# Fitting a helical minibinder to an E. coli DUF4942 protein

This site poses a problem of mixed chemistry. Its helices display phenylalanines, leucines and a methionine among charged side chains, and a neighbouring loop offers exposed backbone as well as polar groups. A binder has to cover the nonpolar surface while leaving each nearby polar group either a partner or access to water.

The target is a DUF4942 domain-containing protein from Escherichia coli, and the binder is a three-helix design of 77 residues. Nothing here is measured at the bench: the structures and all effects on binding are a model's predictions.

Target sequence: SPISFTVIRSTFEQLHQNKDEVFERGVINVFRGLSWNYKTNCPCKFGSKIIVNNLVRWDRWGFHLITGHQVDRLADLERMLHLFSGKPIPDNRENITLRLDDHIQSVQGKEDYEDEMFSIRYFKKGSAHITFRKPELVDRLNDIIAKHYPDMLAV

Starting binder: MLEEIAESLKILKELVENRPGGGETFDEFRARVYEYMDILFSGSDEASKKRLDELYREMIALIDKMEEIYRRDEANQ

Here is the predicted structure of the unmutated complex.
């Protein structure tokens, strides 16, 4: 539709006009929400493994994926890693959010998930340990984080 | 912004992939978006800034071409 093309043009215009600020801010937001806020993670970069809170819930019916900020941030992280790898960004219907949810529903009784980018172990207390399977891609995120580390702490 | 870029790629593909020339044009667009983002994340010098400007102009031109492909087929309905 005409509106769709107009909106899409505007999206890429905004990307180009704000390229340095918009993307780096997104990386910092993901880092703060997934890694920085957990006490045993490295405060200045993504480690090879991070612990995230509030990813899953356990009850009498088993594990459930919590919809919310952490899952959204994990989906953003996946998109960033695919972009750095030069591979297509996953369709929203095929992203980590849906694949992890399908896994949890399909294999109740197991606490492990693995794909191309992540190895995830989740726990009844609601946390998950996420191990990055392609550390060279994480290094590129960490270069951005290192540029902004003093500003992040000042907040 | 990454979510908006991913959604834009999905919508463009759906609008033109089954139209004559649309799939090929979308593939050209997608390749330029990925090159743009790769250069952006690699850091930039003056040569990279020039390449980003070139890619941006090409991306807009390809969006215009996809709109033309979409409207041409719509007019035949």
């Amino acid at each position: 539709s005409p509106i769709s093309f107009t909106v899409i043009r505007s999206t890429f215009e905004q990307l180009h006009q704000n390229k340095d600020e918009v993307f780096e801010r997104g990386v910092i937001n993901v880092f703060r929400g997934l890694s920085w806020n957990y006490k045993t993670n490295c405060p200045c970069k993504f480690g090879s493994k991070i612990i995230v809170n509030n990813l899953v819930r356990w009850d009498r019916w088993g594990f459930h994926l919590i919809t919310g900020h952490q899952v959204d941030r994990l989906a953003d992280l996946e998109r960033m890693l695919h972009l750095f790898s030069g591979k297509p960004i996953p369709d929203n219907r095929e992203n980590i959010t849906l694949r992890l949810d399908d896994h949890i529903q399909s294999v109740q009784g197991k606490e492990d998930y693995e794909d191309e980018m992540f190895s995830i172990r989740y726990f009844k207390k609601g946390s998950a340990h996420i191990t990055f399977r392609k550390p060279e891609l994480v290094d590129r995120l960490n270069d951005i984080i290192a540029k902004h580390y003093p500003d992040m702490l000042a907040v | 912004m990454l979510e908006e870029i991913a959604e834009s790629l999905k919508i463009l593909k759906e609008l033109v992939e089954n139209r004559p020339g649309g799939g090929e044009t979308f593939d050209e667009f997608r390749a330029r978006v990925y090159e743009y983002m790769d250069i952006l994340f690699s850091g930039s010098d003056e040569a990279s800034k020039k390449r980003l400007d070139e890619l941006y102009r090409e991306m807009i031109a390809l969006i215009d071409k996809m709109e033309e492909i979409y409207r041409r087929d719509e007019a035949n309905q």

Each mutant is made from, and compared with, the parent sequence, meaning the best design up to that point.

## Polar contacts around the nonpolar surface

The first mutant carries E7D, in binder helix 1, and its predicted binding is essentially unchanged. Aspartate keeps the negative charge of glutamate on a shorter arm and still forms a hydrogen bond with target Asn92, so the extra reach appears unnecessary. The starting design remains the parent sequence.

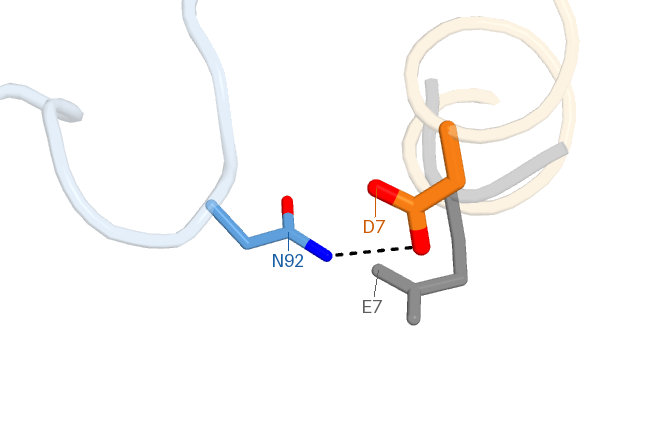
E7D beside target Asn92, with the old side chain in gray, the new one in orange and target residues in blue. Throughout, dashed lines are the polar contacts of just the one model drawn; a bond that most other predictions lack is treated as absent in the text.

Pairing D38Q in helix 2 with D53E in helix 3 leaves the modelled interaction about as strong as before. Binder residue 38 gives up its salt bridge to target Arg140 and only grazes Leu83 and Gly86, while binder Glu53 preserves the hydrogen bond to target His16. The salt bridge may be worth little, although the edits could be offsetting each other. Neither is kept.

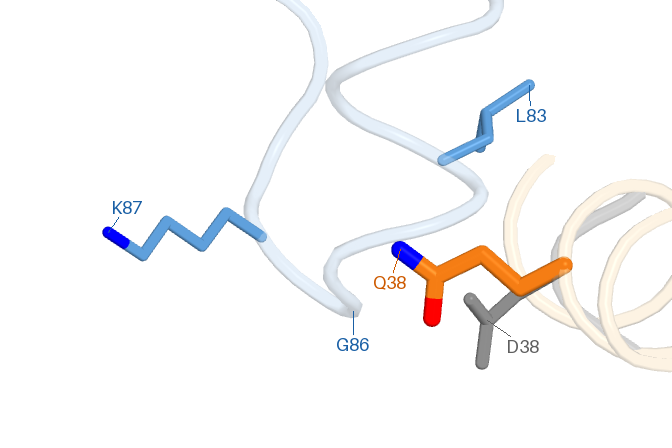
D38Q near target Leu83, Gly86 and Lys87, with the old binder laid onto the new pose.

E3R, near the start of helix 1, brings neither a predicted gain nor a loss. Glutamate hardly reaches target Arg79, whereas arginine rests against it, and a backbone hydrogen bond to target Asn92 appears. Bringing positive charges together may cancel the value of that closer contact. The binder keeps Glu3.

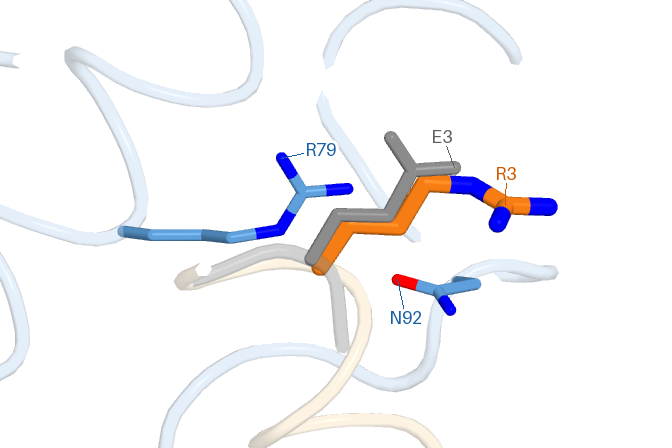
E3R with target Arg79 and Asn92.

## Helix 2 and the contacts that flank it

With D38W and F41Y together in helix 2, the binder is predicted to bind far more weakly. In the parent sequence, Asp38 pairs with target Arg140, and Phe41 sits among target Phe23, Leu83 and Phe84. The mutant cannot be placed reliably, so its contacts are unknown. A bulky tryptophan might crowd the interface, or the tyrosine hydroxyl might lack a partner among those nonpolar residues, but the blame cannot be assigned. Both edits are dropped.

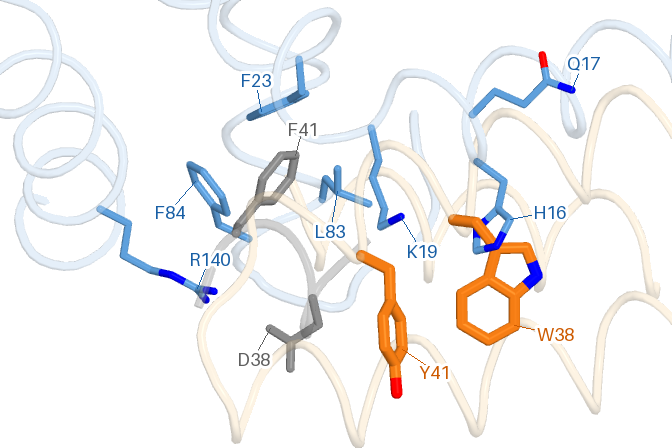
D38W and F41Y laid onto the parent's pose, with target residues including Phe23, Leu83, Phe84 and Arg140.

K10Q, in helix 1, gives a predicted gain. Binder Lys10 holds a positive charge close to target Arg93, whereas neutral glutamine lies against target Asp91. Binder Glu3 also picks up a backbone hydrogen bond to target Asn92. The likely benefit is relief of repulsion by a side chain that is still polar enough to suit this charged loop. K10Q enters the parent sequence.

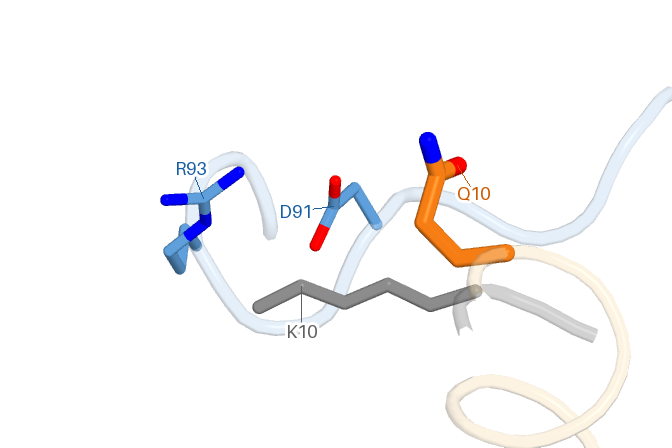
K10Q with target Asp91 and Arg93.

L40V changes helix 2, and the modelled interaction gets much weaker. Binder Leu40 lies against target Lys19 and Phe23, and no trustworthy arrangement of the complex emerges with valine. Valine is shorter and branches next to the backbone, which helices accommodate less well, so lost reach or a less stable helix could be responsible. Leucine stays.

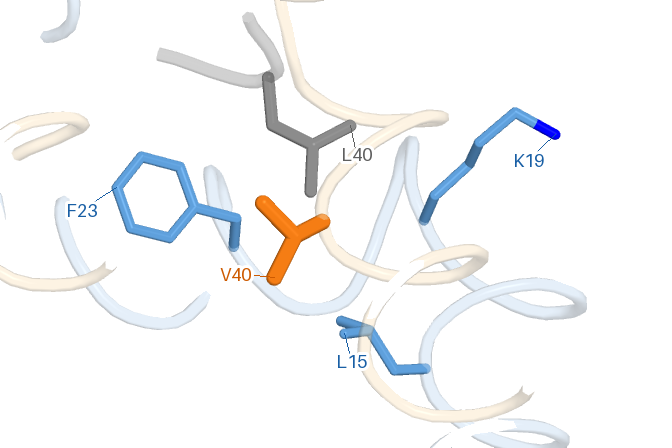
L40V laid onto the parent's pose, near target Leu15, Lys19 and Phe23.

The E67Q mutant, altered in helix 3, is level with the parent sequence by the score. Glutamine still touches target Phe5 and replaces the salt bridge to target Arg9 with a hydrogen bond, while binder Arg71 loses contact with target Pro2. A neutral partner for Arg9 seems adequate here, but the edit is not adopted.

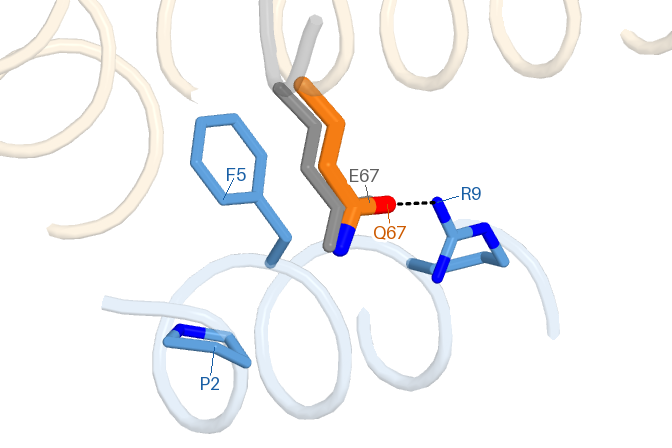
E67Q with target Pro2, Phe5 and Arg9.

For G43K, in the loop after helix 2, the result is a large predicted loss. Binder Gly43 only brushes target Lys147, and the mutant has no dependable placement, so the contacts do not explain the drop. The turn may need the backbone freedom of glycine, or the added positive charge may be unwelcome near Lys147. Glycine is retained.

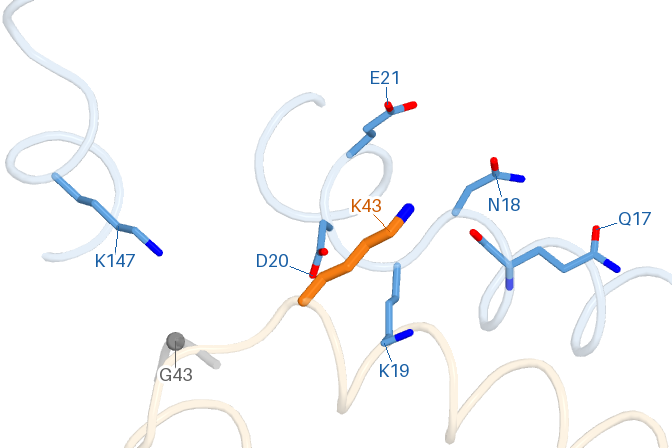
G43K laid onto the parent's pose, with target Gln17 through Glu21 and Lys147.

## The target's loop and its first helix

Combining Y34F in helix 2 with R71K in helix 3 makes the design inferior by the score. Binder Tyr34 touches target Leu83, Pro88 and Ile89 and forms a hydrogen bond to the Ile89 backbone. Phenylalanine, which has no hydroxyl, loses that bond and lies against target Lys87 and Pro88. Meanwhile, binder Lys71 fails to maintain the contact that arginine makes with target Pro2. This mutant alone cannot separate the two effects, and both edits are discarded.

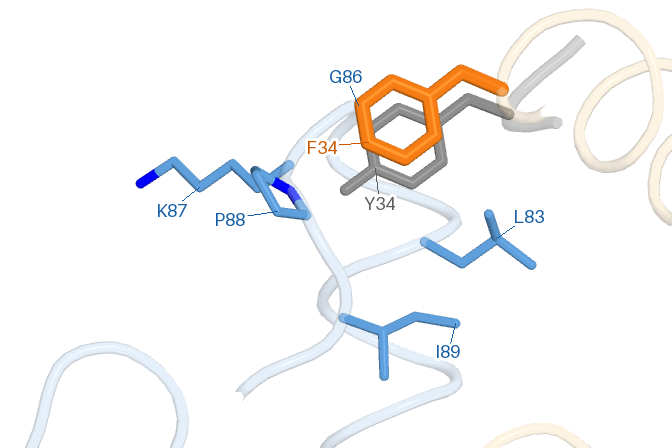
Y34F with target Leu83 and the stretch from Gly86 to Ile89.

D64N, in helix 3, makes no appreciable difference to predicted binding. The salt bridge to target Arg9 becomes a hydrogen bond, echoing E67Q. Either binder acid can apparently be neutralized while the other remains, though this says nothing about removing both charges. Asp64 stays in the parent sequence.

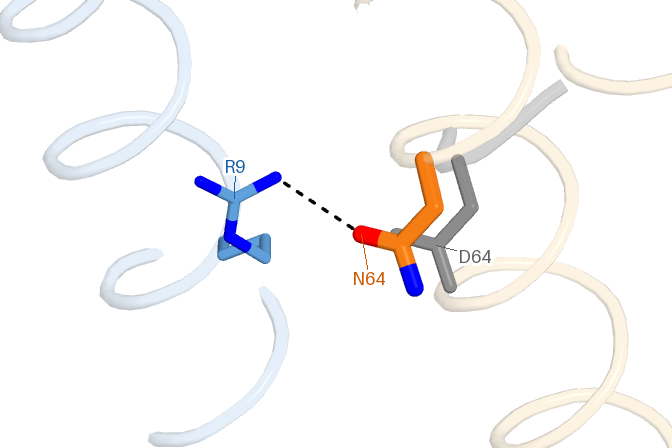
D64N with target Arg9.

## The surface around target Met80, Leu83 and Phe84

The L2D mutant, edited at the start of helix 1, is predicted to bind more weakly. Binder Leu2 covers target Arg79, Met80 and Leu83, whereas aspartate finds no lasting contact, even with that arginine. The binder shifts: its Met1 leaves target Gln14, Leu15 and Val22, and its Leu40 meets Val22. A small, charged side chain probably suits this largely nonpolar patch poorly. The edit is set aside.

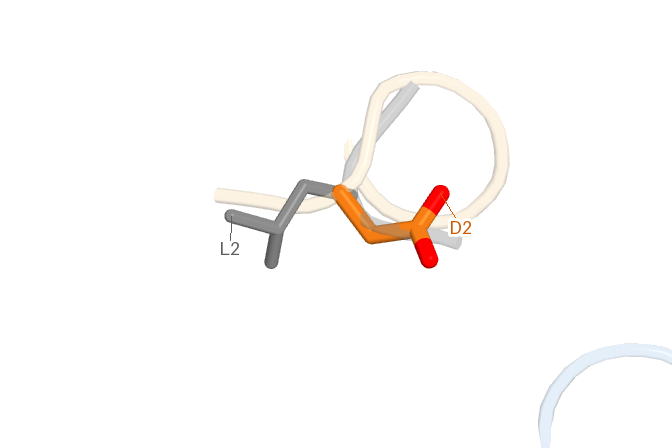
L2D with the old binder laid onto the new pose and no target residue close enough to be drawn.

When L2W and F41L are made together, the modelled interaction gets stronger. Binder Trp2 keeps contact with target Arg79 and Met80 and extends to Asp76 and Ile89. Binder Leu41 stays on target Phe84 but exchanges Phe23 and Ile144 for Gly26 and Met80. Elsewhere, binder Leu40 gains target Val22, while binder Glu3, Met37 and Leu52 lose their packing against target Arg79, Leu83 and Lys19, respectively.

The broad tryptophan ring may cover more surface, and leucine may fit its surroundings better, but neither edit is tested alone, so the credit belongs to the pair. Both join K10Q in the parent sequence.

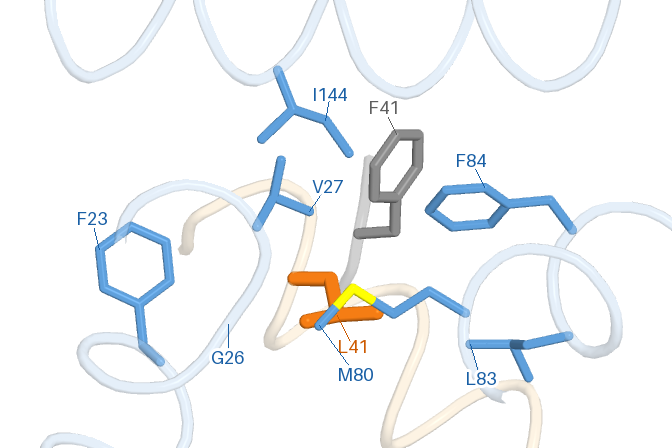
F41L among target residues including Phe23, Gly26, Met80, Phe84 and Ile144.

D38L, in helix 2, yields a binder predicted to bind more tightly. The salt bridge to target Arg140 disappears, and leucine settles against target Leu83 and Phe84. Binder Ser42 gains a backbone hydrogen bond to target Lys147, and binder Leu52 returns to target Lys19.

A salt bridge competes with water for its charged groups, so covering nonpolar surface can be worth more. That reading also fits the earlier mutant containing D38Q, where a polar side chain gives up the bridge without making firm contact, for no net change. The tryptophan mutant, though confounded by F41Y, warns against assuming that any hydrophobic residue will do. D38L is carried forward.

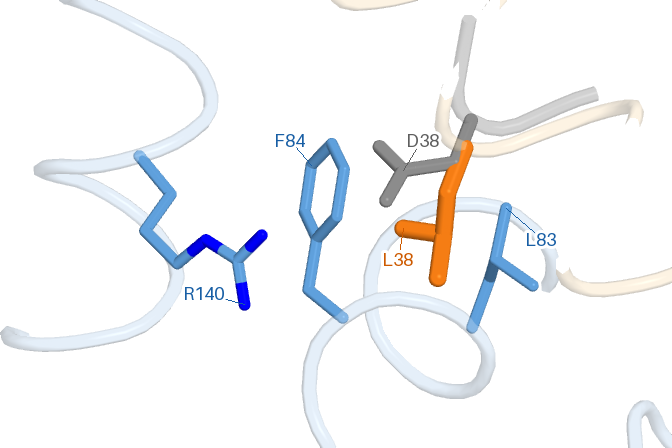
D38L with target Leu83, Phe84 and Arg140.

Y34F, now made alone, causes a large predicted loss. Phenylalanine holds on to target Leu83 but loses Pro88, Ile89 and the hydrogen bond to the Ile89 backbone. Binder Leu41 also parts from target Phe84. Since the only chemical difference is a hydroxyl, its bond probably holds the ring against the loop. Y34F may therefore have contributed to the earlier loss with R71K, although the parent sequence has since changed. Tyrosine is kept.

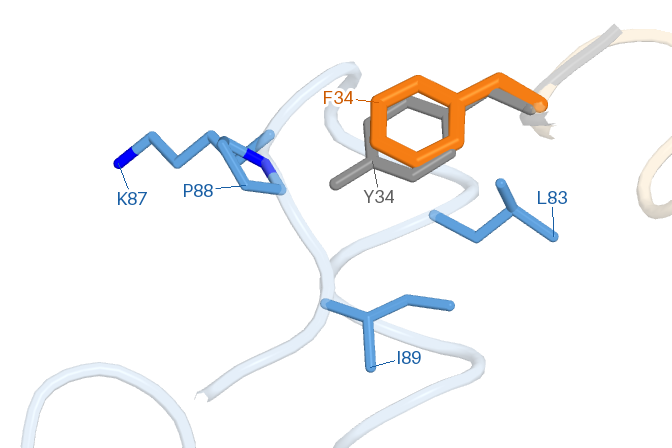
Y34F with target Leu83, Lys87, Pro88 and Ile89.

## Along binder helix 3

Predicted binding holds steady with L52Q. Binder Leu52 leans on target Lys19, while glutamine only skims His16 and Lys19, and binder Leu40 gains contact with target Phe23. Either the leucine contributes little or the new contact compensates. The edit is not taken up.

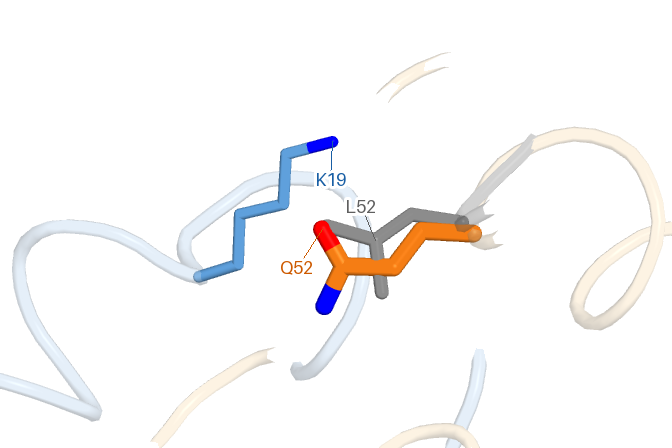
L52Q with target Lys19.

Y56H is about equal to the parent sequence by the score. Histidine lies against target Glu13 and His16 just as tyrosine does, suggesting that a smaller, more polar ring can do the same job. The binder retains Tyr56.

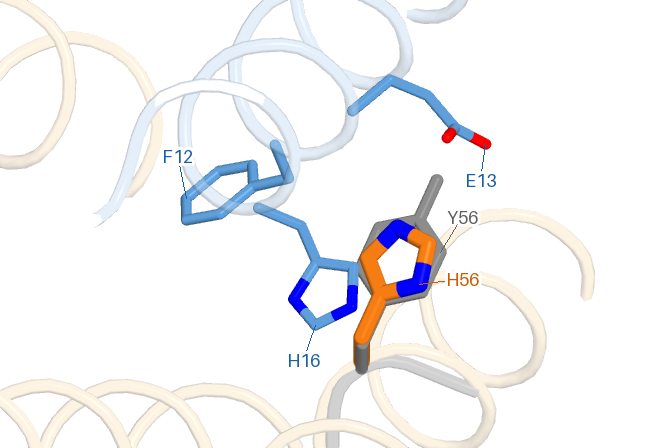
Y56H with target Phe12, Glu13 and His16.

With I63A, the modelled interaction gets neither stronger nor weaker. Binder Ile63 contacts target Ile8 and Arg9, whereas alanine scarcely reaches Phe5 and Arg9. A hydrogen bond appears between binder Ser8 and target Thr11 and may offset the lost packing, or that packing may simply matter little. Isoleucine remains.

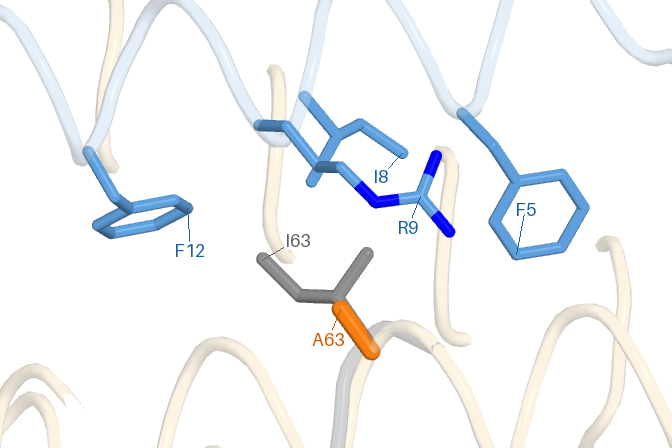
I63A with target Phe5, Ile8, Arg9 and Phe12.

Y56F leaves predicted binding much the same. The ring still rests on target Glu13 and His16. Unlike binder Tyr34, Tyr56 makes no hydrogen bond to the target, which probably explains why its hydroxyl is dispensable. The parent sequence is unchanged.

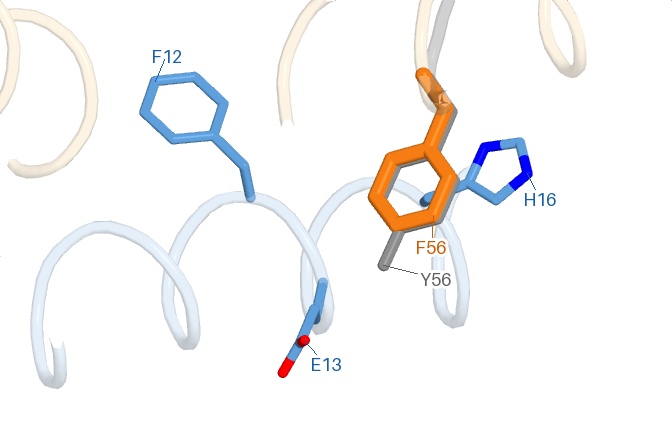
Y56F with target Phe12, Glu13 and His16.

## The interface as a whole

The best design carries L2W, K10Q, D38L and F41L. It is far superior to the starting binder by the score, and its interface is predicted with confidence.

Final binder: MWEEIAESLQILKELVENRPGGGETFDEFRARVYEYMLILLSGSDEASKKRLDELYREMIALIDKMEEIYRRDEANQ

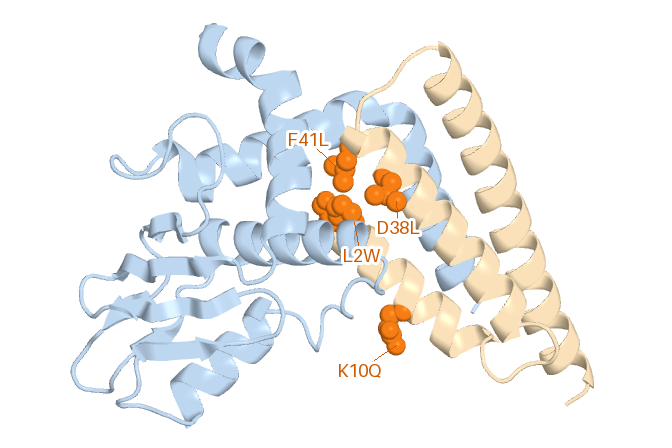
The whole final complex, with the target in pale blue, the binder in pale orange and the side chains that differ from the start as orange spheres.

The predictions favor a binder that covers target Met80, Leu83 and Phe84 with nonpolar side chains and grips the adjoining loop. Binder Leu38 and the jointly introduced Trp2 and Leu41 supply the cover, while Tyr34 supplies a ring and a hydroxyl for the backbone of target Ile89. The predictions also prefer leucine to valine at binder position 40, glycine to lysine at 43, and neutral glutamine to lysine at 10.

Binder helix 3 is more permissive. Position 56 accepts each ring tried, and positions 52 and 63 individually tolerate reduced packing. Either 64 or 67 can offer target Arg9 an amide in place of an acid.

The predictions argue against an acid at binder position 2, a positive charge facing target Arg93, and the combination of tryptophan at 38 with tyrosine at 41. They also argue against trimming Leu40 or removing the Tyr34 hydroxyl, however conservative those edits look in the sequence.